The starting design was a helical minibinder of 69 residues, modelled against a pentapeptide repeat-containing protein from Rothia, possibly a single domain of it.

Target: ASFEGNAGFFRSSFGGNASFFRADFAGVTEFREAVFEGHAGFDAATFYGDAYFSRATFEGLAGFRDAAFEAGAEFYGASFVQTADFCDSSFVKSPPLFVAEGADSGEMRRARFATLSTGSEATGQEAHNFAVYEGSQPIPLGTARLNGVGCRIPVGAVLFDPASWDERQKGYTRMSEPAQ

Starting design: SAIEEFRRLRSVEERAAFADRFLEYIHFYRPSGAEPPADQQGFAELSEEQLEELWPLVRDFLRELRRAR

Modelled complex:
């Protein structure tokens, strides 16, 4: 698909699998606060303008294999409930932001990555993958641990336990310290 | 194998169709364990190592396709 101008999906909800494979986003791409209830595929997509995924929720797999970000890419405050896959992605001008200070509150908005079991039996999911394409700006990685599970995720991001959802709080109650 | 199939494909259209099915498989069917469509069953027969071998071939093709625009 091709989006000639800005693509606006602020607070949109996608009930099934969302396919943007090989899509061209010519302008600003707006997915802030979007909810992807199924798997979301952005593999081989090109984002020519700034791409905003901050505070989005990916309930299924979030696929960005070979995605190219020609401008800024923001993922701070996003939640990745299953595998986040950035294998061979390219961040041409600047590293993506997985952490940022909130403008109104000053609090840190950190991307959150679910703890995943290795192997397929527990969840049917792969580990998160942040190995960018040769020549890309890097995704700086650290290690975070939760419930005895260590995971390499972006520096300053956190792990969370998806089983710790508390309906009263509308949030996850078990999170790691930020990855270092 | 699906790897040998990709290497034998000659046309851009056939390779692109193969690539689209592969992307759909690795993100929409493999994670859920759902049975894939018949034209993706060859991917389900691949081991993890074979999927990792196939990905760079598909990736390089997709990058060539992007550059040709």
């Amino acid at each position: 698909a091709s989006f000639e101008g800005n693509a606006g999906f602020f607070r949109s909800s996608f009930g099934g699998n969302a396919s943007f494979f090989r899509a061209d986003f010519a302008g600003v791409t707006e997915f802030r606060e979007a909810v992807f209830e199924g798997h979301a595929g952005f593999d081989a997509a090109t984002f020519y303008g700034d791409a905003y995924f901050s505070r989005a929720t990916f309930e299924g797999l979030a696929g960005f294999r070979d995605a190219a970000f020609e401008a800024g890419a923001e993922f701070y405050g996003a939640s990745f409930v299953q595998t986040a896959d950035f294998c061979d992605s390219s961040f041409v001008k600047s590293p993506p932001l997985f952490v940022a200070e909130g403008a109104d509150s000053g609090e840190m908005r950190r991307a959150r990555f679910a703890t995943l079991s290795t192997g397929s039996e527990a969840t049917g999911q792969e580990a998160h993958n942040f190995a960018v394409y040769e020549g890309s700006q890097p995704i700086p990685l650290g290690t975070a641990r939760l419930n005895g599970v260590g995971c390499r995720i972006p520096v300053g991001a956190v792990l969370f336990d998806p089983a710790s959802w508390d309906e009263r709080q509308k949030g996850y109650t078990r999170m790691s310290e930020p990855a270092q | 194998s699906a790897i040998e199939e990709f290497r034998r494909l000659r046309s851009v259209e056939e390779r692109a169709a193969f690539a689209d099915r592969f992307l759909e498989y690795i993100h929409f069917y493999r994670p859920s364990g759902a049975e894939p469509p018949a034209d993706q069953q060859g991917f389900a027969e691949l081991s993890e190592e074979q999927l990792e071998e196939l990905w760079p071939l598909v990736r390089d093709f997709l990058r060539e396709l992007r550059r040709a625009r």

The binder rested on the target's loops, mainly through two helices. From helix 2, Leu23, His27, Phe28 and Pro31 covered a patch around target Phe21 and Leu61. From helix 4, Trp55, Arg59, Arg63 and Arg66 met the acidic target residues Asp66 and Asp88.

All structures and outcomes here were computed, and none was checked by experiment. Each candidate carried a few binder mutations and was compared with the working design, the best one up to that point.

## Candidate 1

Val12 went to Pro, Ile26 to Leu and Glu52 to Gln. Only Ile26 had reached the target, grazing its Asp43, Leu61 and Arg65. The candidate scored above the start and became the working design. None of the new residues made a steady contact, so the interface offered no clear explanation.

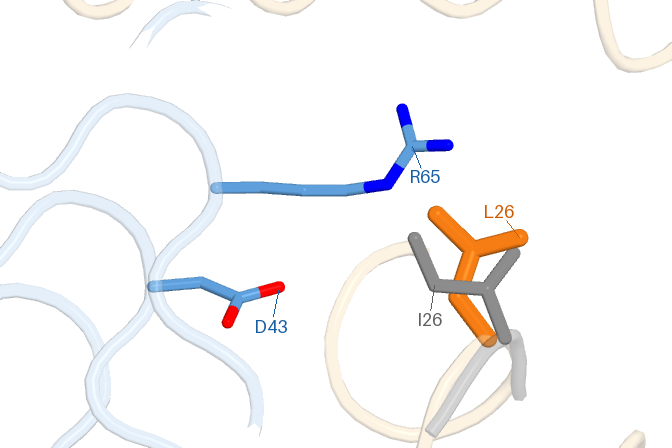
Ile26 to Leu near target Asp43 and Arg65, with the old side chain gray, the new one orange and target residues blue. Only one of the repeated predictions is pictured each time, with dashes for its possible hydrogen bonds; the text goes by what most predictions agree on, which may be fewer bonds.

## Candidate 2

Trp55, Arg59 and Arg63 were each changed to Asn. Trp55 had hydrogen-bonded to target Asp88, while the arginines formed salt bridges with target Asp88 and Asp66, respectively. The mutations were predicted to destabilize the complex severely, and no reliable pose emerged. Short, neutral Asn probably lacked both the reach and the charge for this acidic patch.

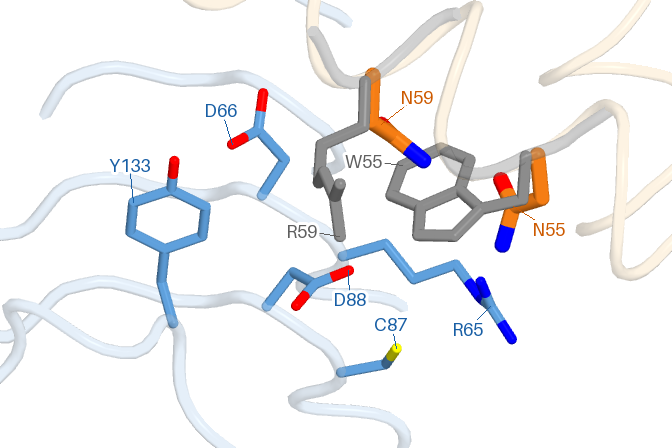
Trp55 to Asn and Arg59 to Asn, overlaid on the earlier pose near target Arg65, Asp66, Asp88 and Tyr133.

## Candidate 3

Ala16 and Arg63 both became Phe. Ala16 had brushed target Arg22, and Arg63 had engaged target Asp66, Ser90 and Tyr133. This pair was far inferior by the score, with no dependable placement on the target. Phe could supply neither a salt bridge nor a hydrogen bond at position 63, though added bulk at 16 may also have mattered.

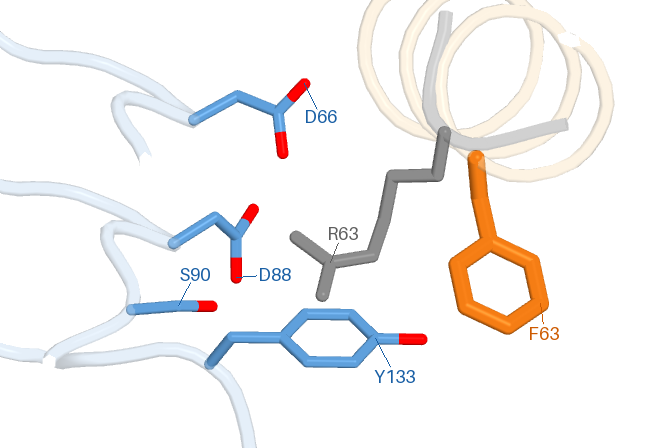
Arg63 to Phe, overlaid on the earlier pose near target Asp66, Ser90 and Tyr133.

## Candidate 4

Here Glu24 went to Leu, Phe28 to Ile and Arg63 to Lys. Glu24 had skimmed target Phe21, Phe28 had lain across target Asn17, Ser19, Phe21 and His39, and Arg63 had paired with target Asp66.

The result scored far below the working design. Lys63 kept the salt bridge but not the hydrogen bond to target Ser90, and Ile28 reached only target Asn17 and His39. Binder Arg30 also lost its bridge to target Glu126. Giving up the broad aromatic ring was a plausible cause, although it was not isolated.

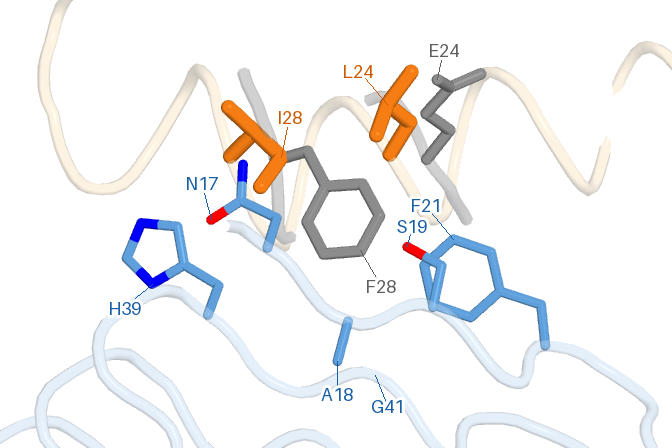
Phe28 to Ile and Glu24 to Leu beside target Asn17, Ser19, Phe21 and His39.

## Candidate 5

Ala38 to Glu, in a loop, came with Gln50 to Glu and Gln52 to Arg in helix 4. None of the three had a lasting target contact. The score was essentially unchanged, and the working design stayed. The new charges found no target partners either, which probably explained the indifference.

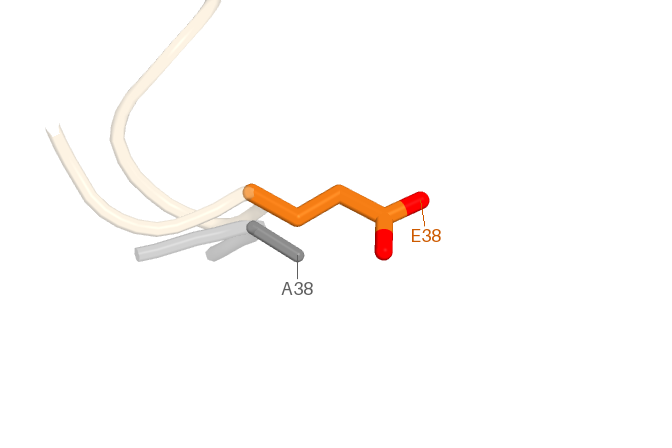
Ala38 to Glu, with no target residue close enough to draw.

## Candidate 6

Glu24, at the fringe of target Phe21, became Met. The terminal Arg69, which had formed a salt bridge with target Asp24, became Gly. Together they were expected to hurt. Met24 packed against Phe21, but the terminal bridge vanished, as did the links from binder Arg30 to target Glu126 and binder Arg66 to target Thr46. The extra packing apparently could not repay these polar losses.

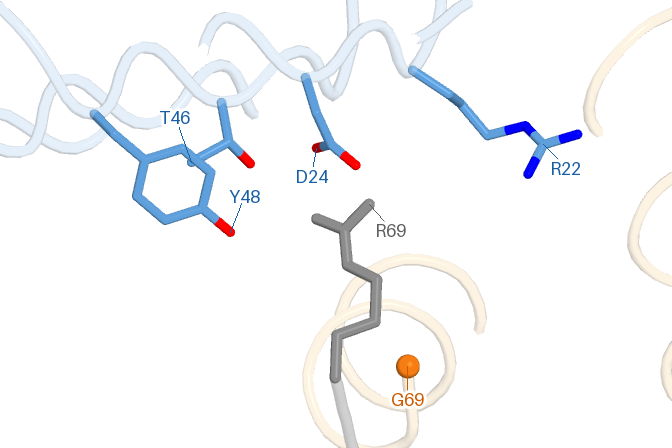
Arg69 to Gly near target Arg22, Asp24 and Thr46.

## Candidate 7

This candidate combined His27 to Val, Trp55 to Arg and Arg63 to Ile. His27 had touched target Phe21 and Leu61 and hydrogen-bonded to target Asp43. Trp55 had rested on target Arg65 and Asp66, and Arg63 had bridged to that same aspartate.

The set was predicted to destabilize the complex greatly and gave no trustworthy pose. Ile63 removed a favorable charge, and Arg55 may have been repelled by target Arg65. The share due to Val27 could not be separated.

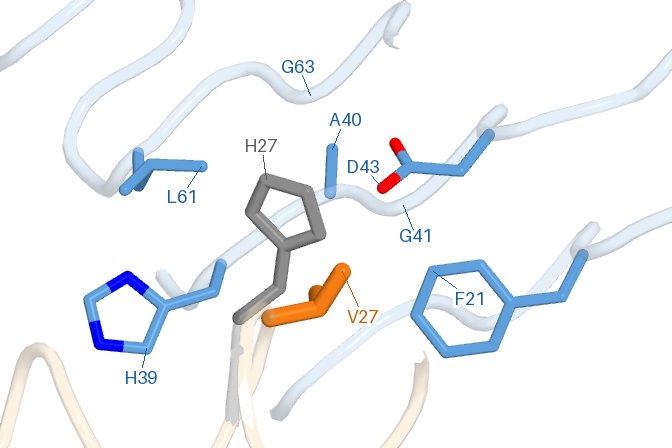
His27 to Val, overlaid on the earlier pose near target Phe21, Asp43 and Leu61.

## Candidate 8

Asp20 went to Ser, Arg30 to Met and Arg59 to Leu. They had formed salt bridges with target Arg22, Glu126 and Asp88, respectively. The candidate scored far below the working design, and its position was uncertain. Neutralizing all three likely removed much of the charge matching that oriented the binder.

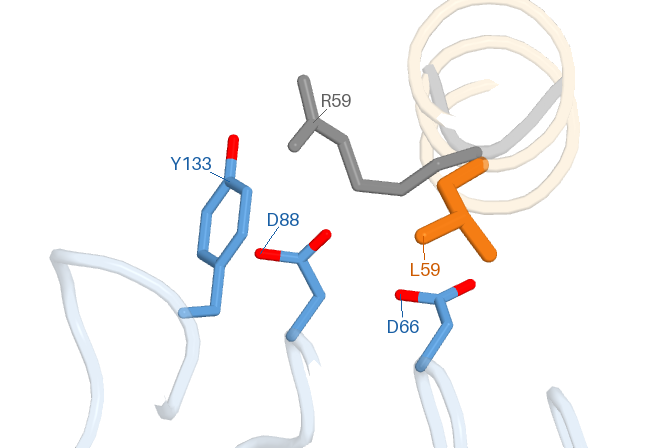
Arg59 to Leu, overlaid on the earlier pose near target Asp66, Asp88 and Tyr133.

## Candidate 9

Leu23 to Tyr was paired with Glu48 to Asn. Leu23 had nestled against target Phe21 and Asp43, while Glu48 sat near the like charge of target Glu126. The pair was expected to hurt badly, and no convincing pose was found. Since Asn should have eased the repulsion, the bulky Tyr ring was the likelier culprit.

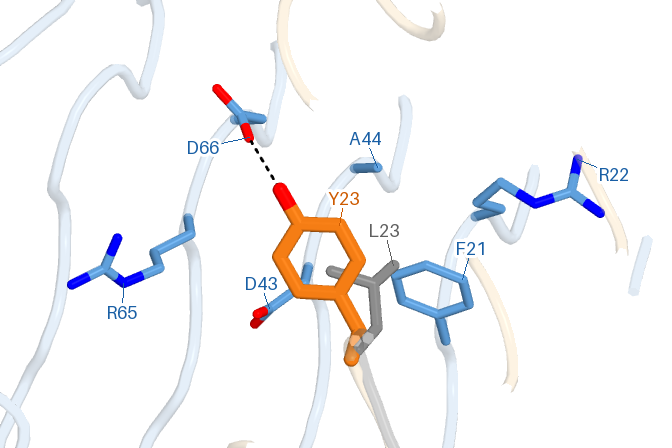
Leu23 to Tyr near target Phe21, Arg22 and Asp43.

## Candidate 10

Leu23 became Phe, and Arg63 and Arg66 both became Lys. Leu23 had packed against target Phe21, and both arginines had bridged to target Asp66. Binder Arg66 had also hydrogen-bonded to target Thr46 and the backbone of target Ala44 and Asp66.

By the score this was far inferior, and the binding mode was unresolved. Lys preserved charge, but its single amine could hardly reproduce arginine's spread of hydrogen bonds. A ring at 23 may again have crowded the site.

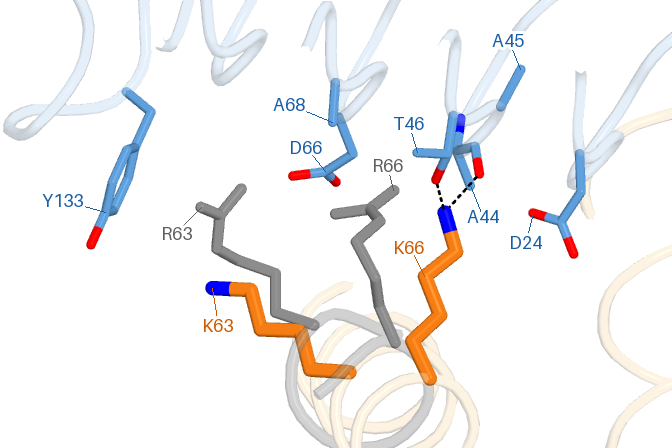
Arg66 to Lys and Arg63 to Lys near target Ala44, Thr46, Asp66 and Tyr133.

## Candidate 11

The mutations were Asp20 to Pro, Glu48 to Asn and Arg59 to His. Asp20 had paired with target Arg22, Arg59 had paired with target Asp88, and Glu48 had lain near target Glu126. A large destabilization of the complex was predicted, with no settled pose. Pro and the mostly neutral His were poor substitutes in salt bridges, and Pro may also have distorted helix 2.

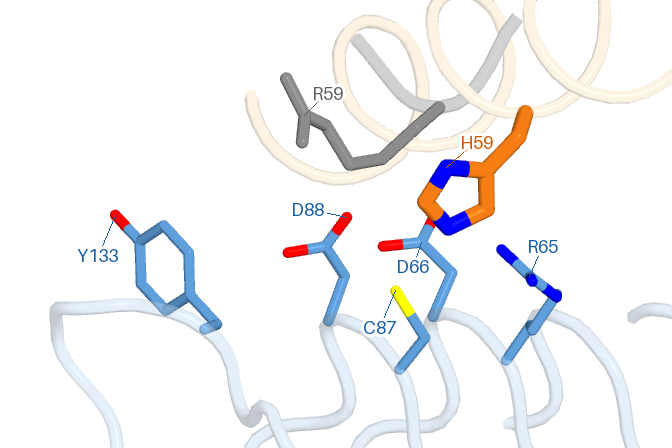
Arg59 to His near target Asp66, Asp88 and Tyr133.

## Candidate 12

Ser32 went to Glu, Glu48 to Pro and Glu49 to Ala. Ser32 had only just reached target His39, Glu48 had faced target Glu126, and Glu49 had no steady partner.

These mutations were expected to help, and all three entered the working design. The longer Glu32 packed against target His39 and hydrogen-bonded to it, while Pro48 and Ala49 made no stable contact. The new bond, relief from repulsion at 48, or both could have accounted for the gain.

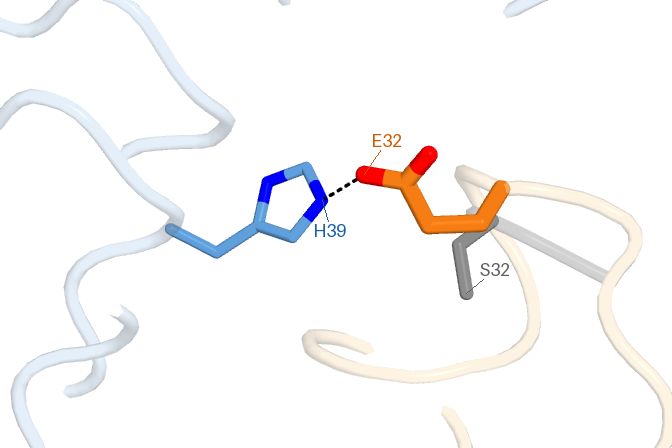
Ser32 to Glu beside target His39.

## Candidate 13

His27 to Phe came with Glu32 to Gly and, in binder helix 3, Ala44 to Glu. His27 had hydrogen-bonded to target Asp43 and Glu32 to target His39, whereas binder Ala44 had no regular contact.

The candidate was inferior by the score. Phe27 spread over target Phe21, His39, Ala40, Gly41, Leu61 and Gly63, but both hydrogen bonds disappeared. Binder Leu23 also left target Asp43, and binder Pro31 left target Leu61. The larger ring may have displaced its neighbors, and Gly32 offered nothing in return.

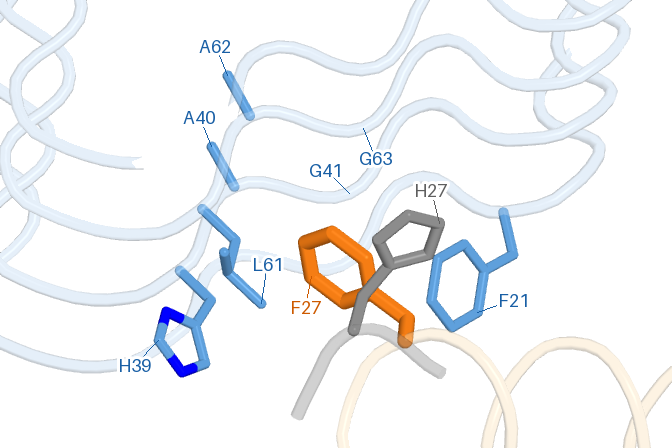
His27 to Phe among target Phe21, His39, Gly41 and Leu61.

## Candidate 14

Asp20 became Thr, Leu26 became Tyr and Arg66 became Asn. Asp20 had bridged to target Arg22, Leu26 had grazed target Arg65, and Arg66 had bonded to target Ala44, Thr46 and Asp66.

The combination scored far below the working design. Thr20 retained a hydrogen bond to target Arg22, Tyr26 found no steady partner, and Asn66 scarcely reached target Asp66. Loss of the arginine's network was probably a major cost.

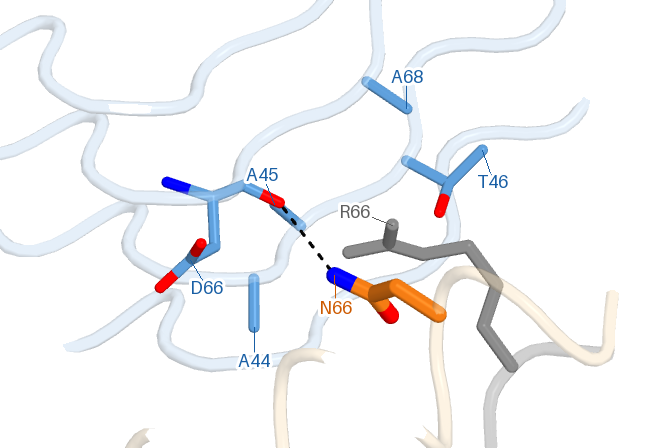
Arg66 to Asn near target Ala44, Thr46 and Asp66.

## Candidate 15

His27 went to Val and Glu45 to Ala. His27 had contacted target Phe21, Asp43, Leu61 and Asp85, while Glu45 had no consistent partner. The pair was predicted to stabilize the complex and was carried forward.

Val27 kept only target Phe21 and Leu61, and Ala45 stayed off the interface. However, binder Glu24 now packed against target Phe21, and binder Pro31 against target His39. A compact hydrophobic residue may have let helix 2 settle better, despite the lost hydrogen bond to target Asp43. This also suggested that candidate 7 had suffered mainly from its helix 4 mutations.

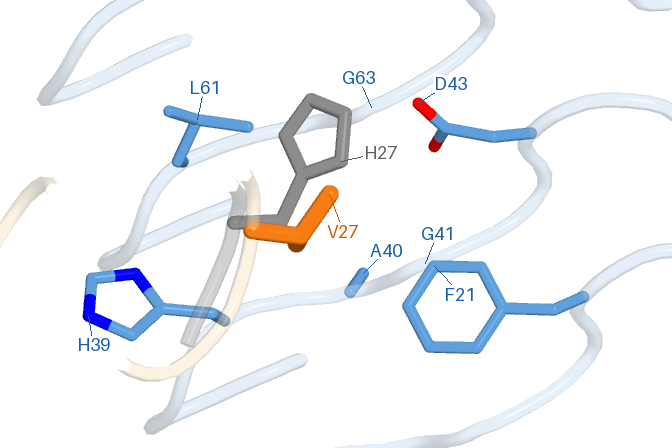
His27 to Val near target Phe21, Asp43 and Leu61.

## Candidate 16

Leu23 to Arg was combined with Leu26 to Phe and Val27 to Phe. Leu23 and Val27 had both packed against target Phe21, and Leu26 had brushed target Leu61 and Arg65. The changes were expected to hurt greatly, and the binder could not be placed reliably. Three larger side chains probably overfilled this face, with Arg23 also bringing a charge close to target Arg22.

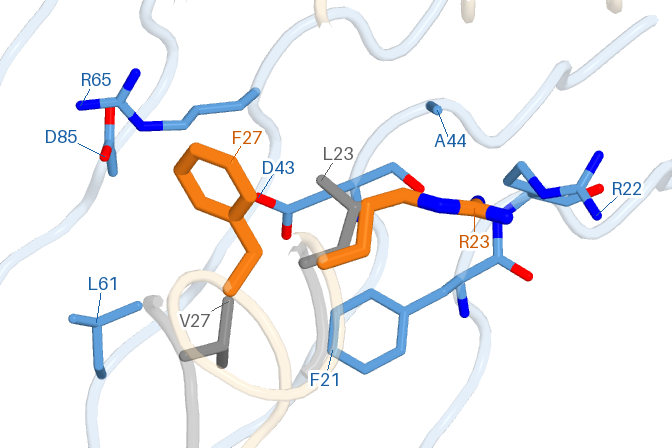
Val27 to Phe and Leu23 to Arg, overlaid on the earlier pose near target Phe21, Arg22, Asp43 and Leu61.

## Candidate 17

Asp20 and Arg59, the salt-bridge partners of target Arg22 and Asp88, both became Lys. The result scored below the working design. Lys20 lost steady contact, as might be expected of a positive charge facing arginine. Lys59 still touched target Asp66 and Asp88, but without the salt bridge or the packing against target Tyr133, suggesting that side-chain shape mattered as well as charge.

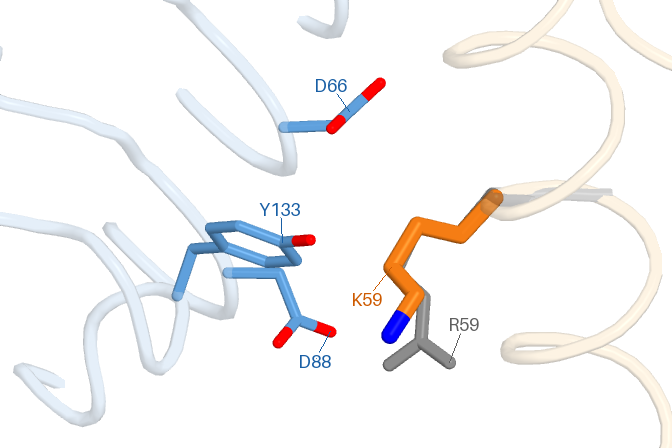
Arg59 to Lys near target Asp66, Asp88 and Tyr133.

## Candidate 18

Leu23 went to Val and Leu62 to Trp. The former had rested on target Phe21 and Asp43, the latter on target Arg22. This pair was predicted to destabilize the complex. Val23 kept both partners and Trp62 added target Ala44, but binder Glu24 lost target Phe21 and binder Pro31 lost target Leu61. Either size change could have shifted helix 2.

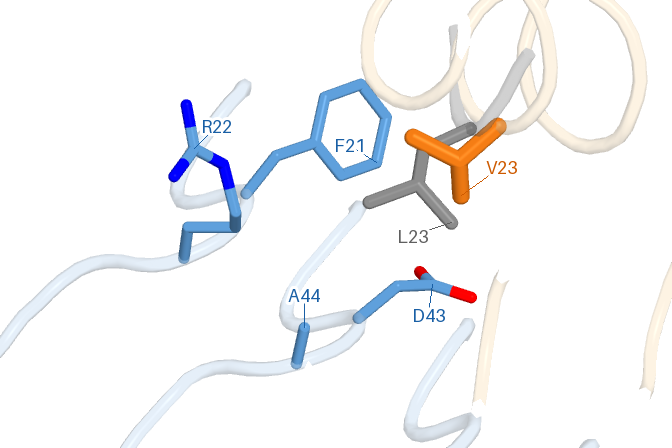
Leu23 to Val near target Phe21, Arg22 and Asp43.

## What the predictions favored

Candidate 15 was the best overall, scoring far above the start with a confidently predicted interface. It carried Val12 to Pro, Ile26 to Leu, His27 to Val, Ser32 to Glu, Glu45 to Ala, Glu48 to Pro, Glu49 to Ala and Glu52 to Gln.

Final design: SAIEEFRRLRSPEERAAFADRFLEYLVFYRPEGAEPPADQQGFAALSPAQLQELWPLVRDFLRELRRAR

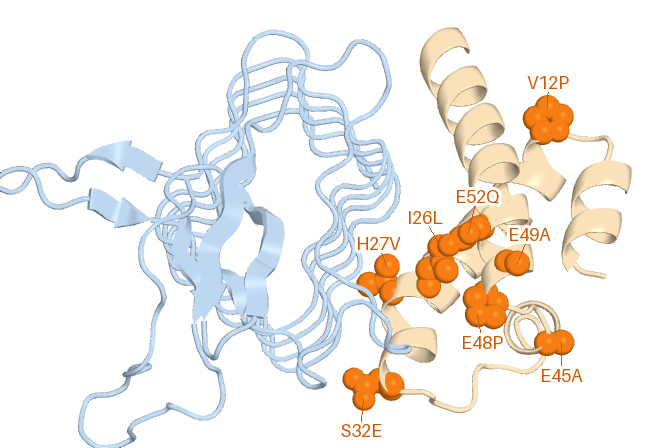
The whole final complex, with the target pale blue, the binder pale orange and side chains that differed from the start shown as orange spheres.

Because mutations came in groups, preferences at single positions remained inferences. Around target Phe21, His39 and Leu61, the predictions favored closely fitted hydrophobic residues on the binder: Leu at 23, a compact Val at 27, an aromatic Phe at 28 and Pro at 31. At the edge, they favored Glu32 reaching target His39.

Against target Asp66, Asp88 and Tyr133, they favored keeping binder Trp55 and arginines at 59, 63 and 66. The best design also held salt bridges from binder Asp20, Arg30 and Arg69 to target Arg22, Glu126 and Asp24, respectively, with binder Leu62 packed against Arg22.

The predictions argued against large side chains at binder positions 23 and 27, against replacing the helix 4 arginines even with Lys, and against giving up the acid at 20. More tentatively, they favored avoiding a negative charge at binder position 48, next to target Glu126.